Engineer: The target is bacterial large ribosomal subunit protein bL17: MKNRKLGRDSAHRKALLRNLSTSLIVHGRIETTEKKAMELRSVADKLVTLAKRGDLHARREAAKIVFNVVADEKTGQTALQKLFDEVGPKYADRNGGYTRVIKTEMRRGDAAPMAIIEFV

The starting antibody Fv, with heavy (H:) and light (L:) chains each numbered sequentially, is: VH: EVQLVESGAEVKKPGASVKVSCKASGYTLTDYGMHWVRQAPGQRLEWMGWIRHLSGATKYSQKFQDRVTITRDTSASTAYMELSSLRSEDTAIYYCARLDYIIIITSGDYSARMKDYWGQGTLVTVSS VL: QSALTQPASVSGSPGQSITISCTGTSSDIGNGGYLSWFQQHPGKAPKLMLYDVSKRPSGVSSRFSGSKSGNTASLTISGLQAEDEADYYCSSIASDRTLVFGGGTKLTVL

Analyst: All structures and outcomes here are computed predictions, with no experimental check.

Engineer: Does H:Tyr101Leu disrupt the binder's association with the target?

Analyst: Yes, association is predicted to weaken, so the starting design remains the running best. Neither side chain makes steady target contact from this spot in CDR-H3. Elsewhere, H:Ile102 loses its packing against target Ile30, while L:Tyr34 gains contact with target His27. The tyrosine may help shape the loop, which would make the effect indirect.

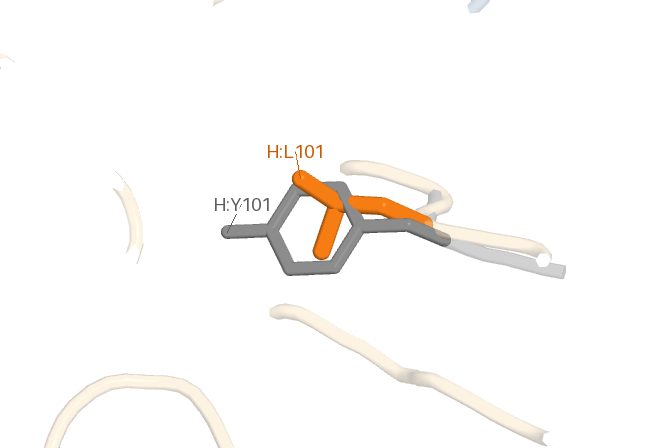
H:Tyr101Leu is shown with the old side chain gray and the new one orange, and no target residue (blue in other close-ups) near enough to draw. Throughout, dashed lines are the polar contacts of just the one model drawn; the text goes by what most predictions agree on, which may be fewer bonds.

Engineer: What would you expect if H:Leu54Ile were applied to the binder?

Analyst: Expect roughly unchanged binding, so leucine stays. In CDR-H2, it rests against target Val120, and isoleucine reaches target Arg100 and Glu118 as well. The two are equally sized hydrophobes with different branching, and touching more residues brings no evident benefit.

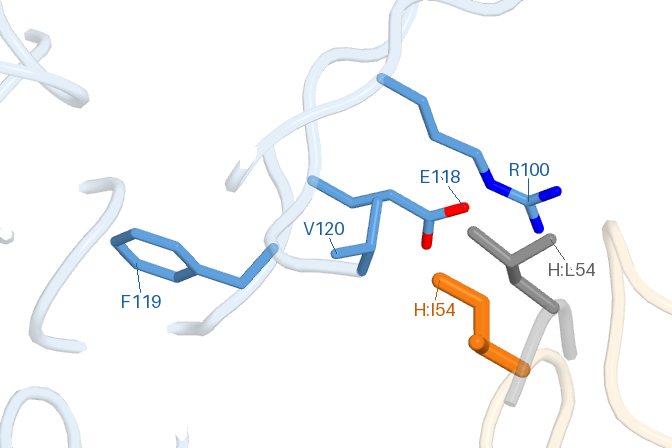
H:Leu54Ile is shown with target Arg100, Glu118, Phe119 and Val120.

Engineer: What's the verdict on H:Asp31Gln?

Analyst: Unfavourable, with weaker predicted binding, so the mutation is dropped. This CDR-H1 aspartate forms a salt bridge with target Arg100, lies against target Ile102 and makes a backbone hydrogen bond to target Arg29. Neutral glutamine keeps only the backbone bond. H:Thr30 also loses its hydrogen bond to target Arg100, and H:Ile102 leaves target Ile116, although H:Tyr32 gains contact with target Arg29. The negative charge probably helps seat this loop.

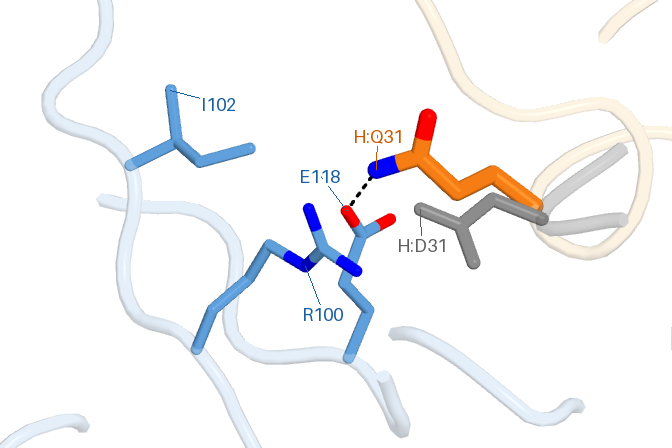
H:Asp31Gln is shown with target Arg100, Ile102 and Glu118, with the old binder laid onto the new pose.

Engineer: Does H:Tyr110Met disrupt association?

Analyst: No, predicted association is essentially unaffected, and tyrosine stays. From CDR-H3, it hydrogen-bonds to Ser23 on a target helix, whereas methionine only grazes target Ser23 and His27. That bond, as tyrosine makes it, seems to contribute little.

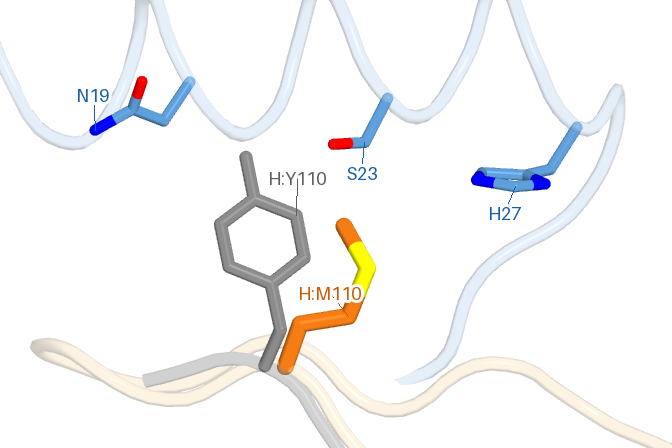
H:Tyr110Met is shown with target Asn19, Ser23 and His27.

Engineer: What would you expect from L:Ser27Thr?

Analyst: Expect about the same binding. The mutation adds a methyl group in CDR-L1, where neither residue has a lasting contact with the target. It is not carried forward.

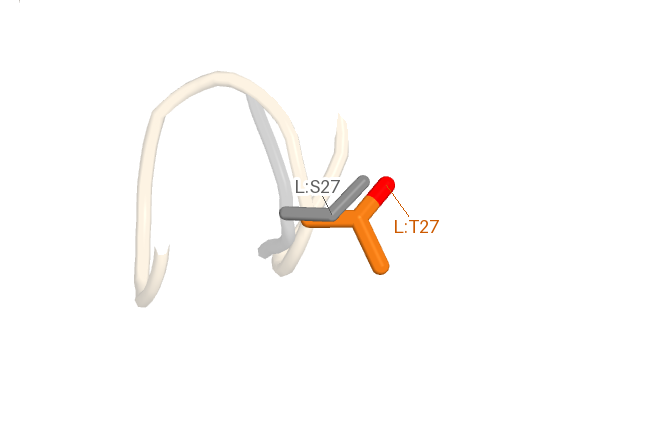
L:Ser27Thr is shown with the old binder laid onto the new pose and no target residue near enough to draw.

Engineer: What's the verdict on H:Arg113Tyr?

Analyst: Strongly unfavourable, with far weaker predicted binding, so arginine stays. This CDR-H3 residue forms a salt bridge with Glu31 on a target strand. The mutant cannot be placed reliably on the target, so its contacts are unknown. Tyrosine both removes the charge and introduces a rigid, bulky ring, and this mutant alone cannot separate those effects.

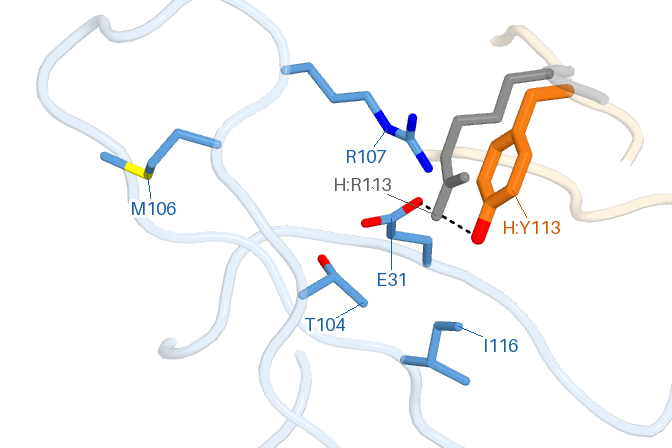
H:Arg113Tyr is shown with target Glu31, Thr104, Met106, Arg107 and Ile116.

Engineer: Does H:Arg52Lys disrupt association?

Analyst: No, association is predicted to improve, and this mutant becomes the running best. The CDR-H2 arginine sits near target Lys90, putting two positive charges close together. Lysine has the same charge and the same neighbour, so the contacts don't explain the gain. Its smaller end group might simply be easier to accommodate.

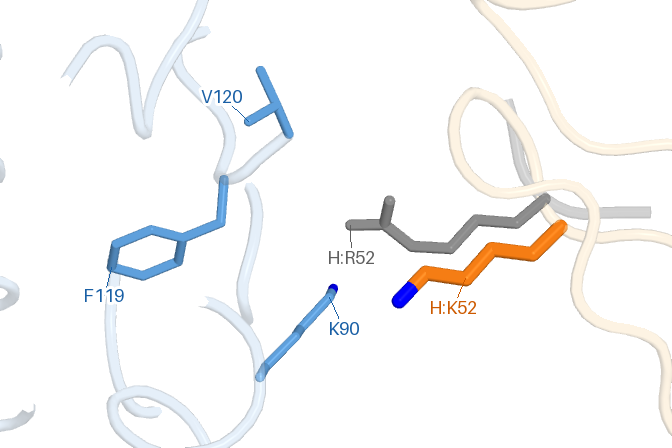
H:Arg52Lys is shown with target Lys90, Phe119 and Val120.

Engineer: What would you expect if L:Asn31Gly were added to that design?

Analyst: Expect little change in binding. Neither residue engages the target steadily from this CDR-L1 position, and removing the amide side chain appears to be tolerated. The running best keeps its asparagine.

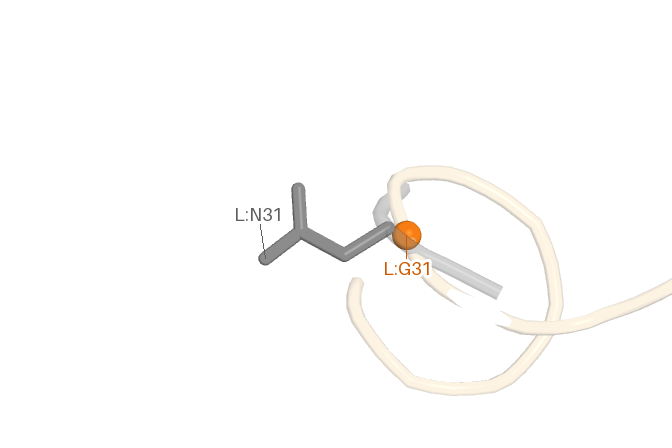
L:Asn31Gly is shown with no target residue close enough to draw.

Engineer: What's the verdict on H:Ile103Gly?

Analyst: Very unfavourable: predicted binding falls sharply, and isoleucine is retained. Its side chain leans on target His27, while its backbone hydrogen-bonds to the backbone of target Glu31, tying CDR-H3 to a target strand. The glycine mutant has no dependable bound arrangement. Glycine could in principle make the same backbone bond, so the likely costs are lost packing and a floppier loop.

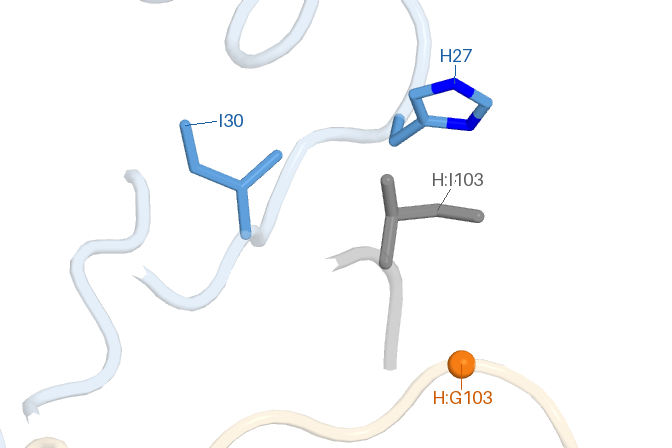
H:Ile103Gly is shown with target His27 and Ile30, with the mutant laid onto the earlier design's pose.

Engineer: Does H:Leu54Ile disrupt association now that H:Lys52 is present?

Analyst: No, modelled association is again about the same, and leucine stays. In this background, both side chains sit against target Arg100 and Val120. The site seems to accept either branching pattern.

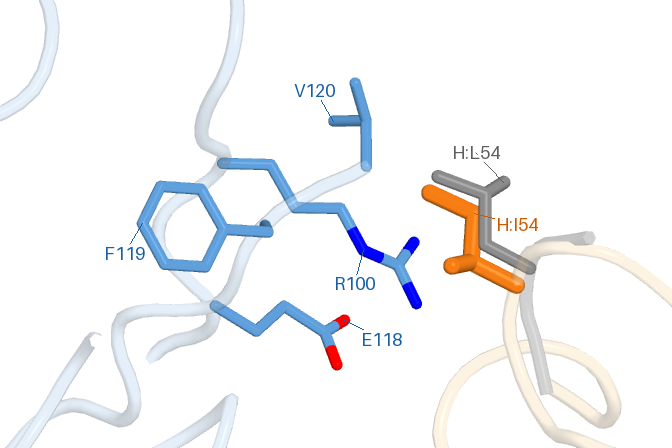
H:Leu54Ile is shown beside target Arg100, Glu118, Phe119 and Val120.

Engineer: What would you expect from H:Tyr110Glu?

Analyst: Expect stronger binding, probably, and the mutation joins H:Arg52Lys in the running best. Just before this change, the CDR-H3 tyrosine only brushes target Asn19 and Ser23. Glutamate makes a hydrogen bond to target Ser23, although H:Ile105 loses contact with target Ile30. Since methionine makes little difference here, removing the ring is unlikely to be the whole explanation. A carboxylate, being a strong hydrogen-bond acceptor, plausibly suits this polar patch of helix better than either.

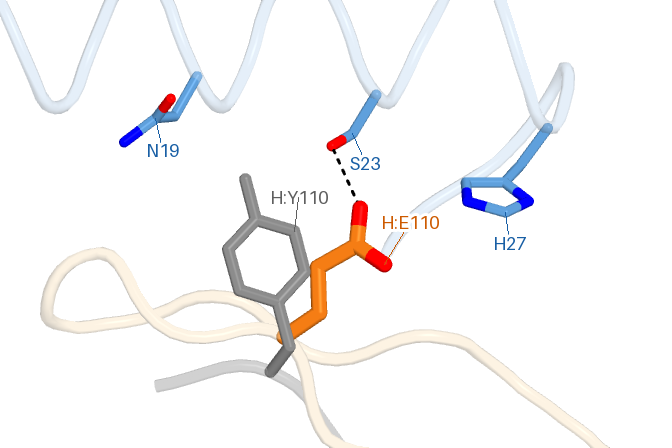
H:Tyr110Glu is shown with target Asn19, Ser23 and His27.

Engineer: What's the verdict on H:Ile105Arg?

Analyst: Unfavourable, with much weaker predicted binding, so it is discarded. This CDR-H3 isoleucine nestles against target Leu20, pairs backbone to backbone with target Glu31 and makes a backbone hydrogen bond to target Thr32. With arginine, no trustworthy placement emerges. A long, charged side chain probably fits poorly beside that leucine and may pull the backbone bonds apart too.

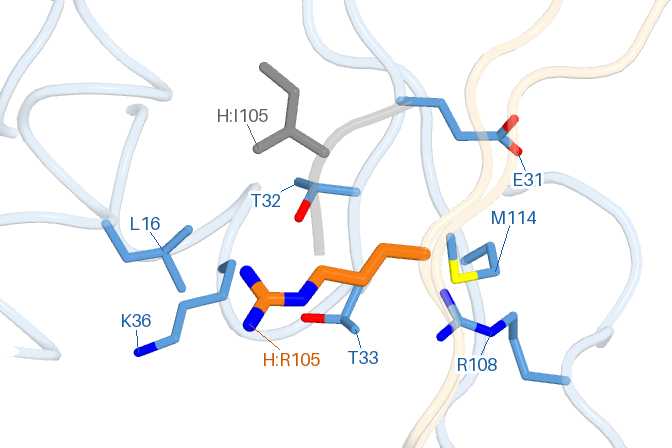
H:Ile105Arg is shown with target residues including Leu16, Glu31, Thr32 and Thr33, with the mutant laid onto the earlier design's pose.

Engineer: Does H:Arg113Asn disrupt association?

Analyst: No, predicted association hardly changes, and the running best keeps arginine. The arginine both lies against target Glu31 and forms a salt bridge with it, while asparagine holds no steady contact. A new salt bridge between H:Lys115 and target Glu105 may compensate. So the Glu31 bridge looks dispensable here, and tyrosine's large penalty more likely reflects its bulk or shape, though the two mutants have different backgrounds.

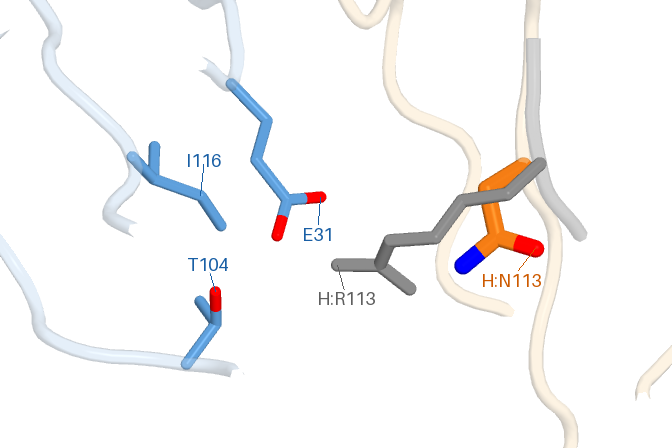
H:Arg113Asn is shown with target Glu31, Thr104 and Ile116.

Engineer: What would you expect if L:Ser58Asp were applied?

Analyst: Expect roughly unchanged binding, so serine stays. The mutation puts a negative charge in CDR-L2, but neither residue makes a persistent target contact. Extra acidity without a steady partner seems to offer little.

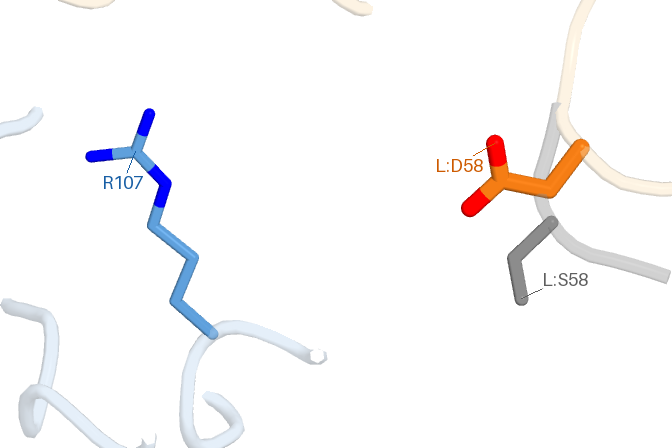
L:Ser58Asp is shown with target Arg107.

Engineer: What's the verdict on H:Ile105Val?

Analyst: Favourable: predicted binding improves, and the mutation enters the running best. Valine preserves the packing against target Leu20 and the backbone hydrogen bonds to target Glu31 and Thr32. Meanwhile, H:Glu110 gains packing against target His27. Unlike arginine, valine remains hydrophobic and beta-branched, which suits an extended backbone. Being one carbon smaller than isoleucine may let the loop settle against the helix, though its own contacts don't account for the gain.

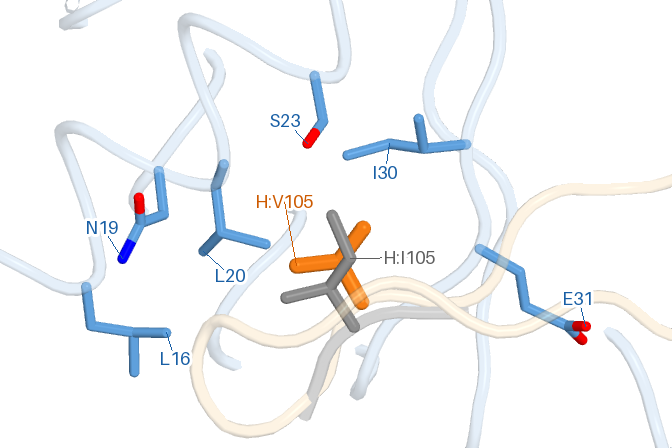
H:Ile105Val is shown with target Leu16, Asn19, Leu20, Ser23, Ile30 and Glu31.

Engineer: Does H:Ser111Thr disrupt association?

Analyst: No, computed association is about the same, and serine is kept. Although this CDR-H3 position adjoins H:Glu110, neither small hydroxyl side chain has a stable contact with the target.

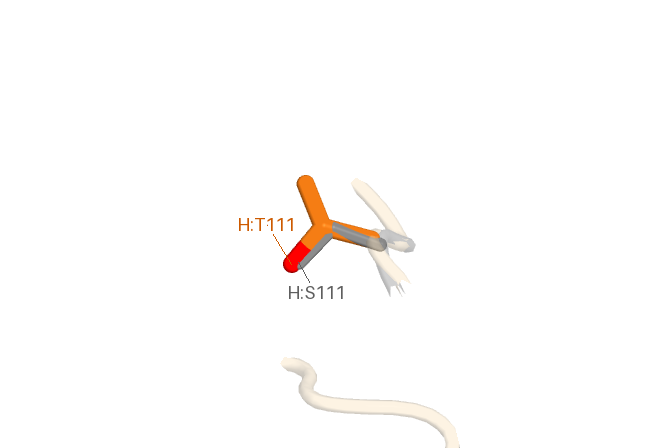
H:Ser111Thr is shown with no target residue within drawing range.

Engineer: Which design is best overall?

Analyst: The one carrying H:Arg52Lys, H:Tyr110Glu and H:Ile105Val, which is predicted to bind far better than the start and has a confidently modelled interface: VH: EVQLVESGAEVKKPGASVKVSCKASGYTLTDYGMHWVRQAPGQRLEWMGWIKHLSGATKYSQKFQDRVTITRDTSASTAYMELSSLRSEDTAIYYCARLDYIIIVTSGDESARMKDYWGQGTLVTVSS VL: QSALTQPASVSGSPGQSITISCTGTSSDIGNGGYLSWFQQHPGKAPKLMLYDVSKRPSGVSSRFSGSKSGNTASLTISGLQAEDEADYYCSSIASDRTLVFGGGTKLTVL

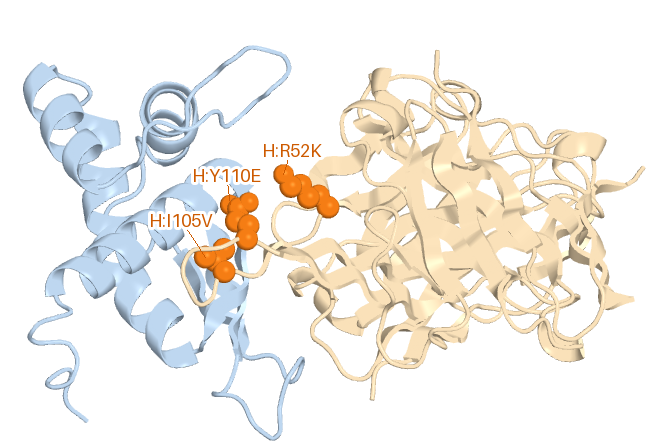
The whole final complex is shown with the target pale blue, the binder pale orange and the side chains that differ from the start as orange spheres.

Engineer: What does this target want from a binder?

Analyst: The predictions favor a hydrophobic stretch of CDR-H3 bonded through its backbone to the target strand at Glu31 and Thr32. H:Ile103 supplies a substantial side chain against target His27, and H:Val105 a compact one against target Leu20. H:Ile102 and H:Ile104 add packing around target Glu31, though no mutation probes them. Beside this stretch, a hydrogen-bonding carboxylate is favored, with H:Glu110 reaching target Ser23 and His27.

In CDR-H1, they favor acidic H:Asp31 opposite target Arg100, supported by the backbone bond from H:Thr30. In CDR-H2, the unvaried H:His53 hydrogen-bonds to target Arg29 and Glu118, leucine or isoleucine serves at H:54, and lysine is preferred to arginine at H:52.

The predictions argue most strongly against glycine at H:103, arginine at H:105 and tyrosine at H:113, where asparagine is tolerated. They also disfavor glutamine at H:31 and leucine at H:101, even though the latter position makes no steady contact. The light-chain mutations tried change little, so the predicted interface depends chiefly on keeping these heavy-chain loops well seated.